Interviewer: The target is a transposase from Bacillota, with this sequence: MLGVTQMDEKKVLKPIDEMLADPWQVDIQELFEAFVHEPDEIKQNLYNSLYTYILQKRQEDIINRPCFVI

The starting nanobody is: QVQLVESGGGLVQAGGSLRLSCGASGTDYILSEMGWYRQASGKQRELVASILGFTNRDYADSVKGRFTISRDNAKNTVYLQMNSLKPEDTAVYYCKAERFRPSGALAYWGQGTQVTVSS

Designer: The structures and the changes in binding are all computer predictions, not laboratory measurements.

Interviewer: What happens with tyrosine in place of Gly104, in the binder's CDR3 loop?

Designer: The glycine only grazes target Ile62 and Arg65. This variant ranks lower, with no reliable placement on the target. The loop may need glycine's small size or flexibility. The starting design remains the template, meaning the best design so far, on which each new variant is built.

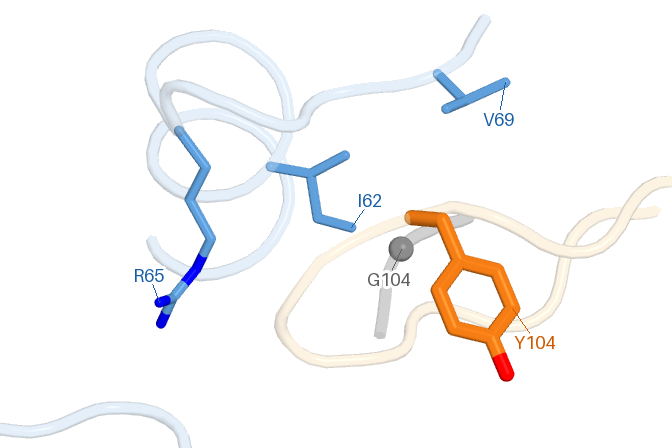
Tyrosine (new side chain, orange) in place of Gly104 (old, gray), with target Ile62, Arg65 and Val69 (blue). Throughout, dashed lines are the polar contacts of just the one model drawn; the discussion ignores those that don't recur across predictions.

Interviewer: And leucine in place of Arg101, in the same loop?

Designer: The arginine brushes target Trp24, Ile62 and Arg65. Computed binding goes up, so Leu101 enters the template. Its contacts are just as faint and don't explain the gain, though removing a positive charge near target Arg65 may ease repulsion.

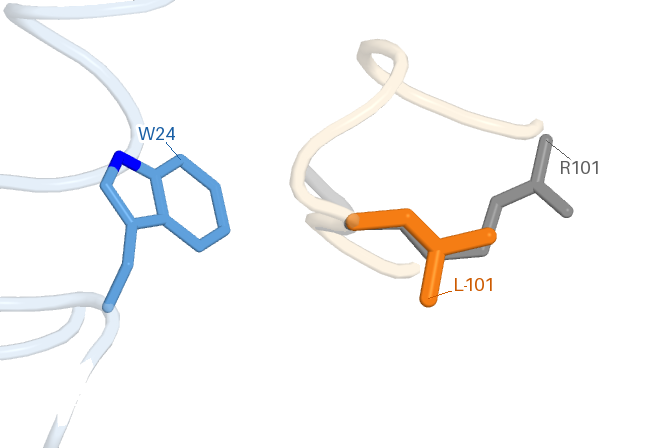
Leucine in place of Arg101, beside target Trp24.

Interviewer: What about glutamine in place of Phe100?

Designer: This CDR3 ring rests against target Trp24, Leu55, Arg58, Gln59 and Ile62. The variant comes out behind in the prediction. Glutamine keeps that packing except at Gln59 and hydrogen-bonds to the backbone of target Leu55, which binder Ser32 now also presses against. A polar amide probably suits this largely greasy patch less well.

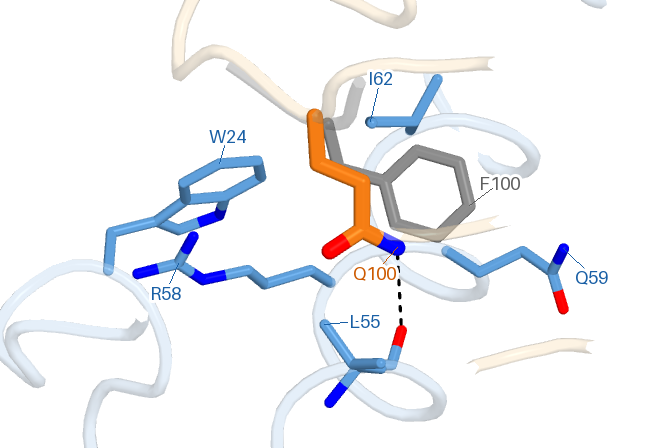
Glutamine in place of Phe100, among target Trp24, Leu55, Arg58, Gln59 and Ile62.

Interviewer: How does arginine in place of Thr55, in CDR2, fare?

Designer: The threonine lightly touches target Asn48 and Thr52. The ranking hardly moves, so threonine stays. Arginine hydrogen-bonds to target Asn45 and Ser49 and lies against Asn48, while binder Asn56 settles against target Thr52. The new bonds may only repay the cost of pinning down a flexible, well-hydrated side chain.

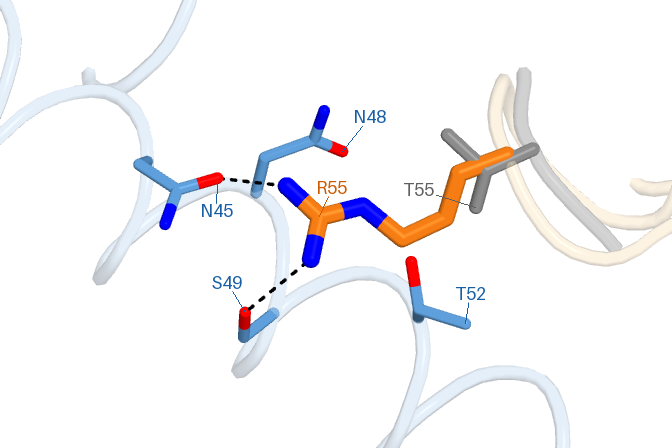
Arginine in place of Thr55, with target Asn45, Asn48, Ser49 and Thr52.

Interviewer: What does leucine in place of Phe100 do?

Designer: Again, the ring sits against target Trp24, Leu55, Arg58, Gln59 and Ile62. This variant comes out about level, and the template keeps phenylalanine. Leucine loses the packing against Trp24 but adds a backbone hydrogen bond with Arg58, and binder Ser32 packs against target Leu55. Set beside glutamine, this suggests that hydrophobic character matters more here than an aromatic ring.

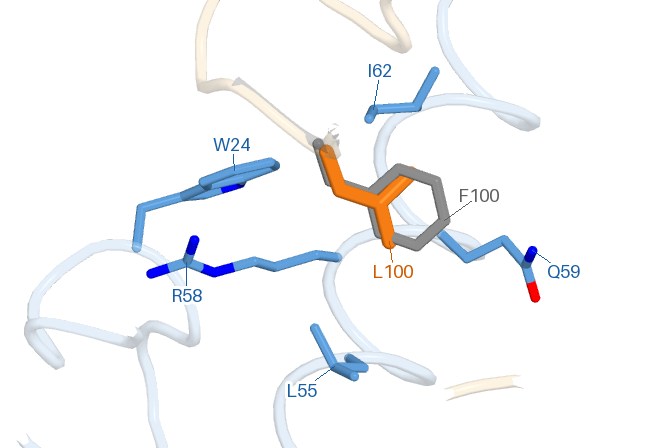
Leucine in place of Phe100, among target Trp24, Leu55, Arg58, Gln59 and Ile62.

Interviewer: And arginine in place of Ser32, in CDR1?

Designer: The serine just reaches target Leu55. Computed binding goes down sharply, and the variant is dropped. No dependable bound structure emerges. A long, positive side chain could crowd the target helix or be repelled by its Arg58.

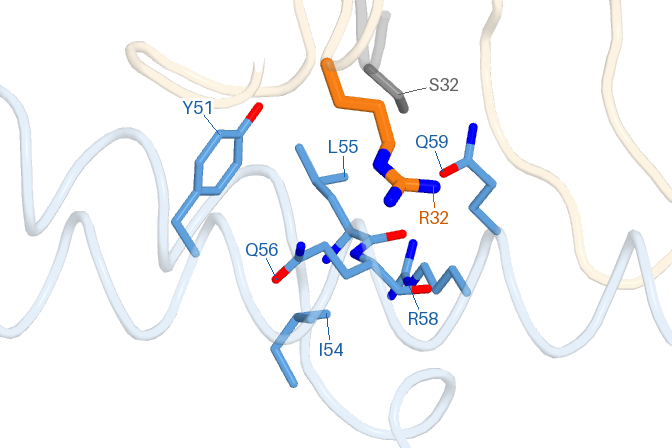
Arginine in place of Ser32, laid onto the template's pose, with target Tyr51, Leu55, Arg58 and Gln59.

Interviewer: Suppose CDR3 takes isoleucine in place of Leu101, tyrosine in place of Ser103, lysine in place of Gly104 and valine in place of Ala105?

Designer: Ala105 packs against target Ile62. The others skim target Arg65, with Gly104 also near Ile62, and Leu101 near Ile62 and Trp24. The variant ranks far lower and is set aside. Its placement is too uncertain to show contacts. Losing Gly104 may contribute, as the tyrosine there suggests, but no replacement is isolated.

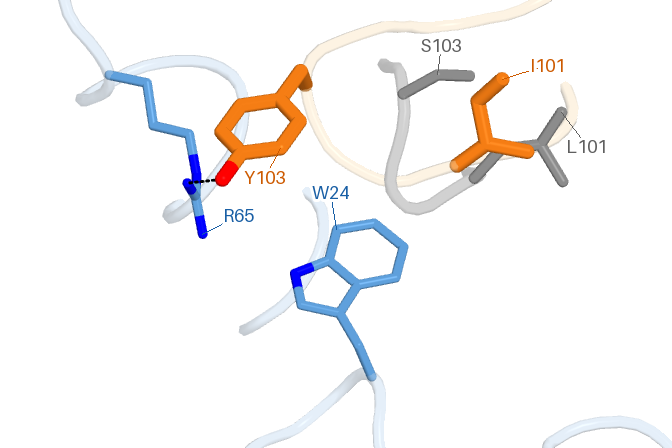
Isoleucine in place of Leu101 and tyrosine in place of Ser103, with target Trp24 and Arg65.

Interviewer: What about lysine in place of Tyr29, glutamate in place of Pro102, isoleucine in place of Gly104 and methionine in place of Ala105?

Designer: In CDR1, Tyr29 grazes target Gln29. In CDR3, Pro102 rests on target Trp24 and makes a backbone hydrogen bond with Arg65. Gly104 brushes target Ile62 and Arg65, and Ala105 leans on that isoleucine. The variant falls far behind in the prediction, leaving the template unchanged. It finds no convincing position, perhaps because CDR3 is distorted, though the replacements cannot be judged separately.

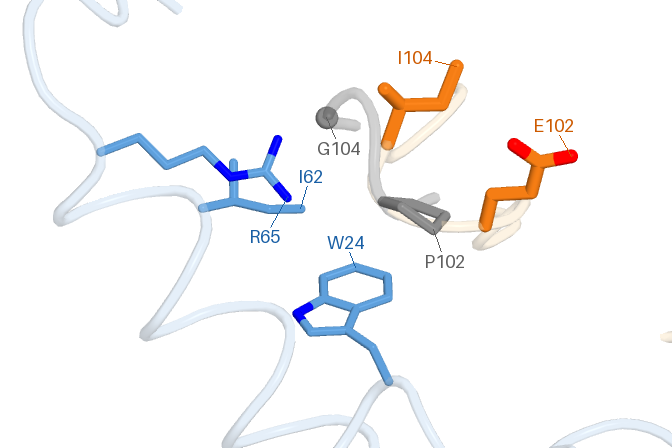
Glutamate in place of Pro102 and isoleucine in place of Gly104, with target Trp24, Ile62 and Arg65.

Interviewer: How about valine in place of Leu31?

Designer: This CDR1 leucine has only a glancing contact with target Tyr51. Computed binding is essentially unchanged, and leucine stays. Valine touches Tyr51 just as lightly, so the position probably contributes little directly.

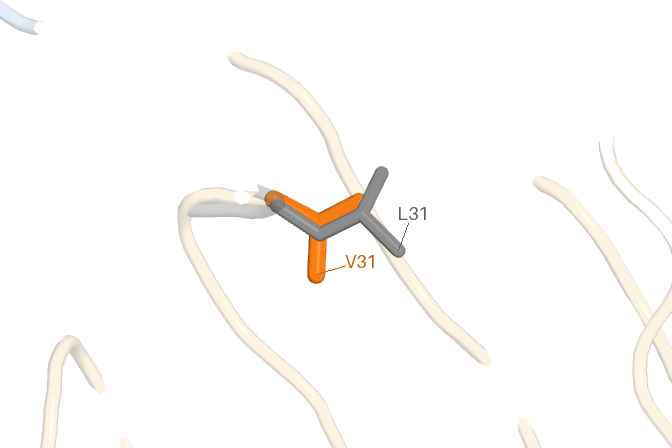
Valine in place of Leu31, with no target residue close enough to be drawn.

Interviewer: And next door, proline in place of Ile30?

Designer: The isoleucine packs against target Phe32 and makes a backbone hydrogen bond with target Gln29. The variant ranks much lower and is discarded. Proline still meets Phe32, but the hydrogen bond disappears, as does the packing of binder framework residue Ala74 against target Phe32 and Val36. Proline lacks an amide hydrogen and constrains the backbone, and either could cost that bond.

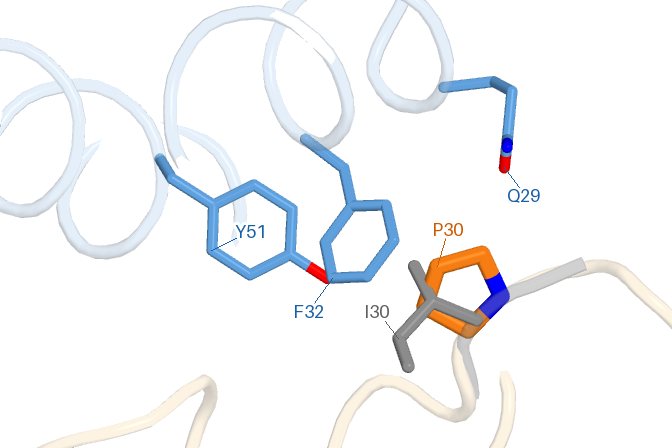
Proline in place of Ile30, with target Gln29, Phe32 and Tyr51.

Interviewer: What comes of glutamine in place of Tyr29, isoleucine in place of Leu52, leucine in place of Phe100 and isoleucine in place of Pro102?

Designer: Tyr29 skims target Gln29, and Leu52, in CDR2, lies against target Leu55 and Gln56. Phe100 covers target Trp24 and the helix face from Leu55 to Ile62, while Pro102 engages target Trp24 and Arg65. Computed binding drops steeply, so none is kept. There is no trustworthy pose to inspect. Leu100 alone is tolerated, which points toward the other replacements or the combination.

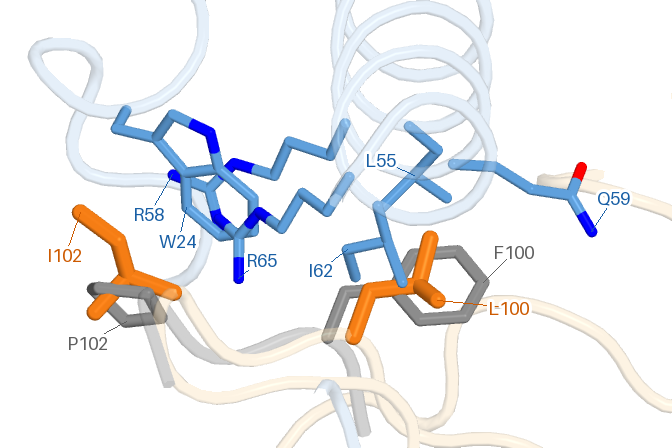
Leucine in place of Phe100 and isoleucine in place of Pro102, with target Trp24, Leu55, Arg58, Ile62 and Arg65.

Interviewer: And asparagine in place of Glu33, tyrosine in place of Leu52, tryptophan in place of Gly53 and isoleucine in place of Phe54?

Designer: Glu33, in CDR1, hydrogen-bonds to target Gln59. In CDR2, Leu52 meets target Leu55 and Gln56, Gly53 grazes target Tyr51 and Leu55, and Phe54 nestles among target Phe32, Phe35 and Tyr51. The prediction puts this variant far behind, and the template stands. The binder cannot be placed with confidence. Added bulk against the target helix is a plausible cause, but no single replacement can be blamed.

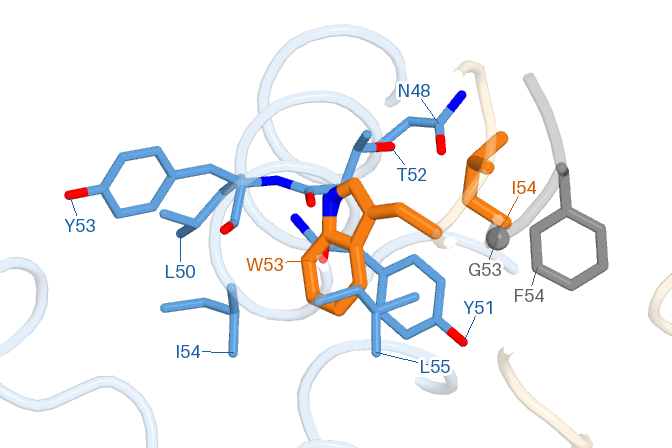
Tryptophan in place of Gly53 and isoleucine in place of Phe54, laid onto the template's pose, with target Asn48, Tyr51, Thr52 and Leu55.

Interviewer: What does glycine in place of Pro102 do?

Designer: The proline supplies packing against target Trp24 and a backbone hydrogen bond with Arg65. The variant ranks far lower, so proline stays. No reliable complex is predicted. Glycine removes the ring and loosens the backbone, so both the packing and the loop's shape probably suffer.

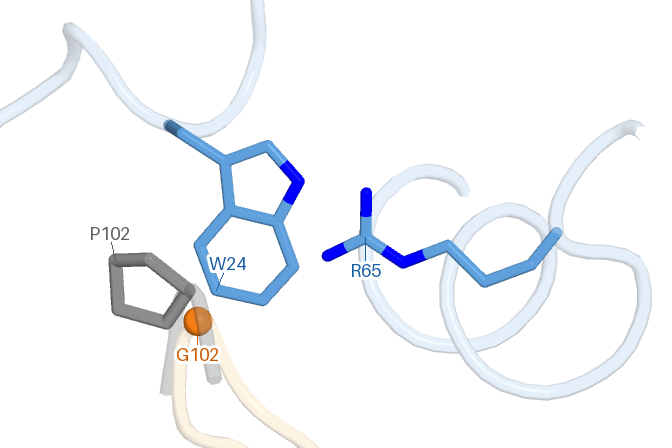
Glycine in place of Pro102, with target Trp24 and Arg65.

Interviewer: How does aspartate in place of Ser32 fare?

Designer: The serine makes only slight contact with target Leu55. This variant comes out ahead in the prediction, and Asp32 joins Leu101 in the template. Aspartate packs against Leu55 and binder Tyr29 against target Ile28, while binder Ala74 loses its packing with target Phe32 and Val36. A short, negative side chain may suit the neighbourhood of target Arg58, which would also fit arginine's poor showing, although no salt bridge is predicted.

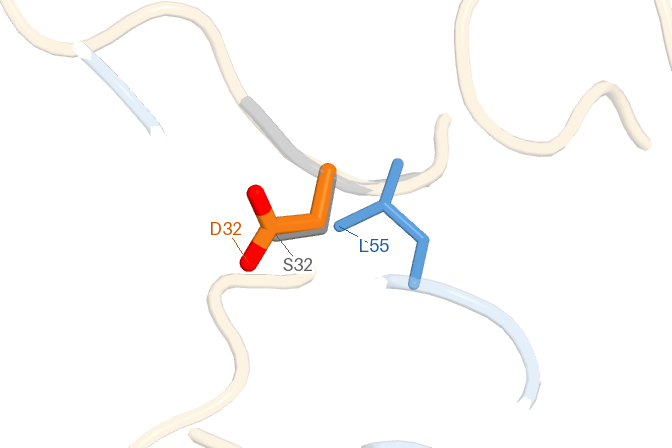
Aspartate in place of Ser32, beside target Leu55.

Interviewer: And arginine in place of Asn56?

Designer: This CDR2 asparagine brushes target Thr52 and Gln56. The variant ranks about level and isn't adopted. Arginine lies more closely against Gln56, but that contact apparently adds little.

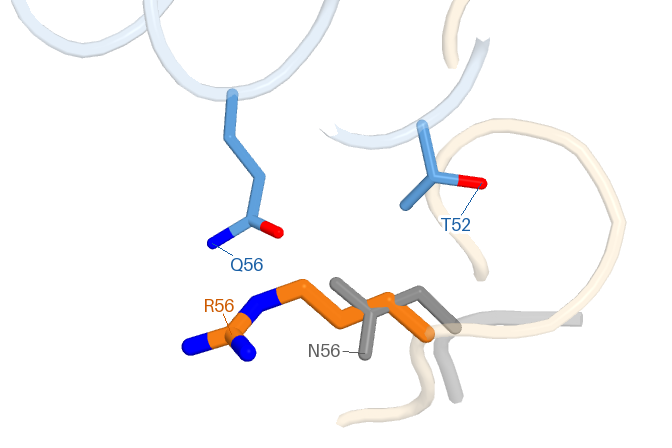
Arginine in place of Asn56, with target Thr52 and Gln56.

Interviewer: What about valine in place of Ile30?

Designer: The isoleucine has its backbone bond with target Gln29 and rests on target Phe32. Computed binding holds steady, and isoleucine remains. Valine preserves both interactions. Taken with proline, this suggests that the backbone matters more here than the exact side-chain length.

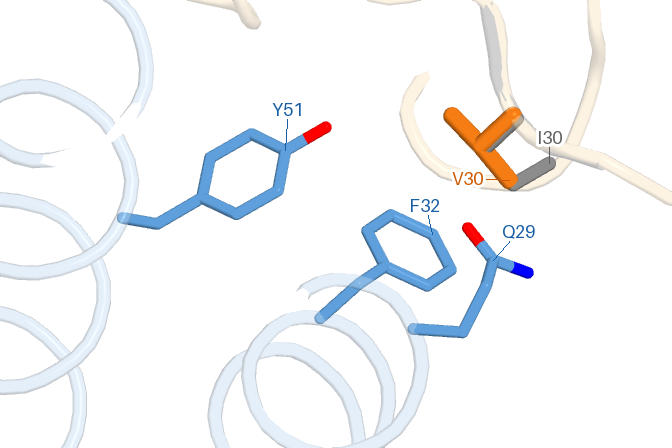
Valine in place of Ile30, with target Gln29, Phe32 and Tyr51.

Interviewer: What happens with isoleucine in place of Leu31, lysine in place of Glu33, methionine in place of Phe54 and tyrosine in place of Leu101?

Designer: In this template, Leu31 has no consistent target contact, and Glu33 hydrogen-bonds to target Gln59. Phe54 sits among target Phe32, Phe35 and Tyr51, and Leu101 skims target Trp24, Ile62 and Arg65. The variant ranks higher and becomes the template.

Ile31 grazes target Tyr51, and Lys33 keeps the bond to target Gln59 despite the reversed charge, plausibly because an amide can both donate and accept. Met54 packs against the target's phenylalanines but not its Tyr51, and Tyr101 keeps leucine's faint contacts. Elsewhere, binder Thr55 gains a hydrogen bond to target Asn48, binder Ser103 gains a backbone bond with target Arg65, and Phe100 stops packing against target Leu55. The loops may settle more favorably, but no one replacement can take the credit.

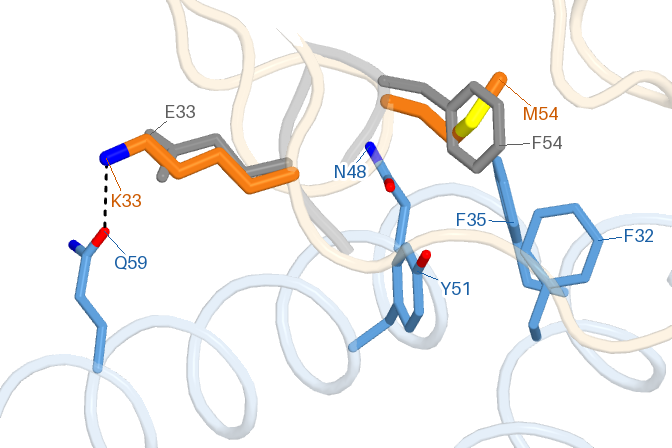
Methionine in place of Phe54 and lysine in place of Glu33, with target Phe32, Phe35, Asn48, Tyr51 and Gln59.

Interviewer: Which design is best overall?

Designer: That variant, carrying Ile31, Asp32, Lys33, Met54 and Tyr101. It ranks far higher than the starting nanobody, and its interface is confidently predicted. Its sequence is: QVQLVESGGGLVQAGGSLRLSCGASGTDYIIDKMGWYRQASGKQRELVASILGMTNRDYADSVKGRFTISRDNAKNTVYLQMNSLKPEDTAVYYCKAERFYPSGALAYWGQGTQVTVSS

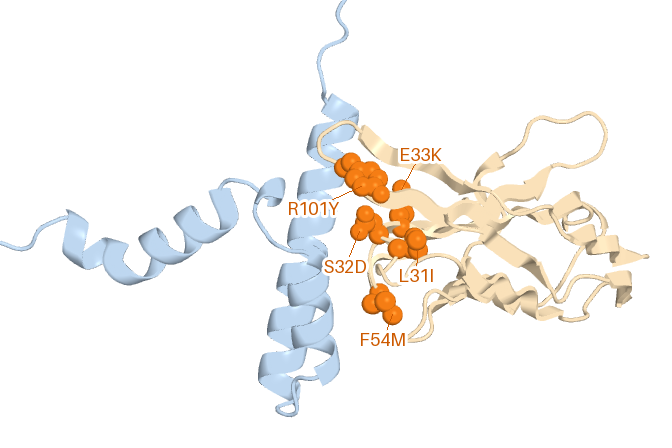
The whole final complex, with the target pale blue, the binder pale orange and the side chains that differ from the start as orange spheres.

Interviewer: So what does this target want from a binder?

Designer: The predictions favor hydrophobic cover for its helices. Binder position 100 suits phenylalanine or leucine against target Arg58, Gln59 and Ile62, with Pro102 on target Trp24 and Ala105 on target Ile62. Isoleucine or valine at binder position 30 meets target Phe32 and preserves the backbone bond with Gln29. The best design also sets Leu52 against target Leu55 and Gln56, and Met54 against target Phe32 and Phe35, though neither position is tested alone.

Around that core, the predictions favor aspartate at binder position 32 and an uncharged residue over arginine at 101. Position 33 can hydrogen-bond to target Gln59 with either charge. They disfavor proline at binder position 30, arginine at 32, glutamine at 100, glycine at 102 and bulk at 104, while extra contacts from arginine at 55 or 56 bring no clear gain in computed binding.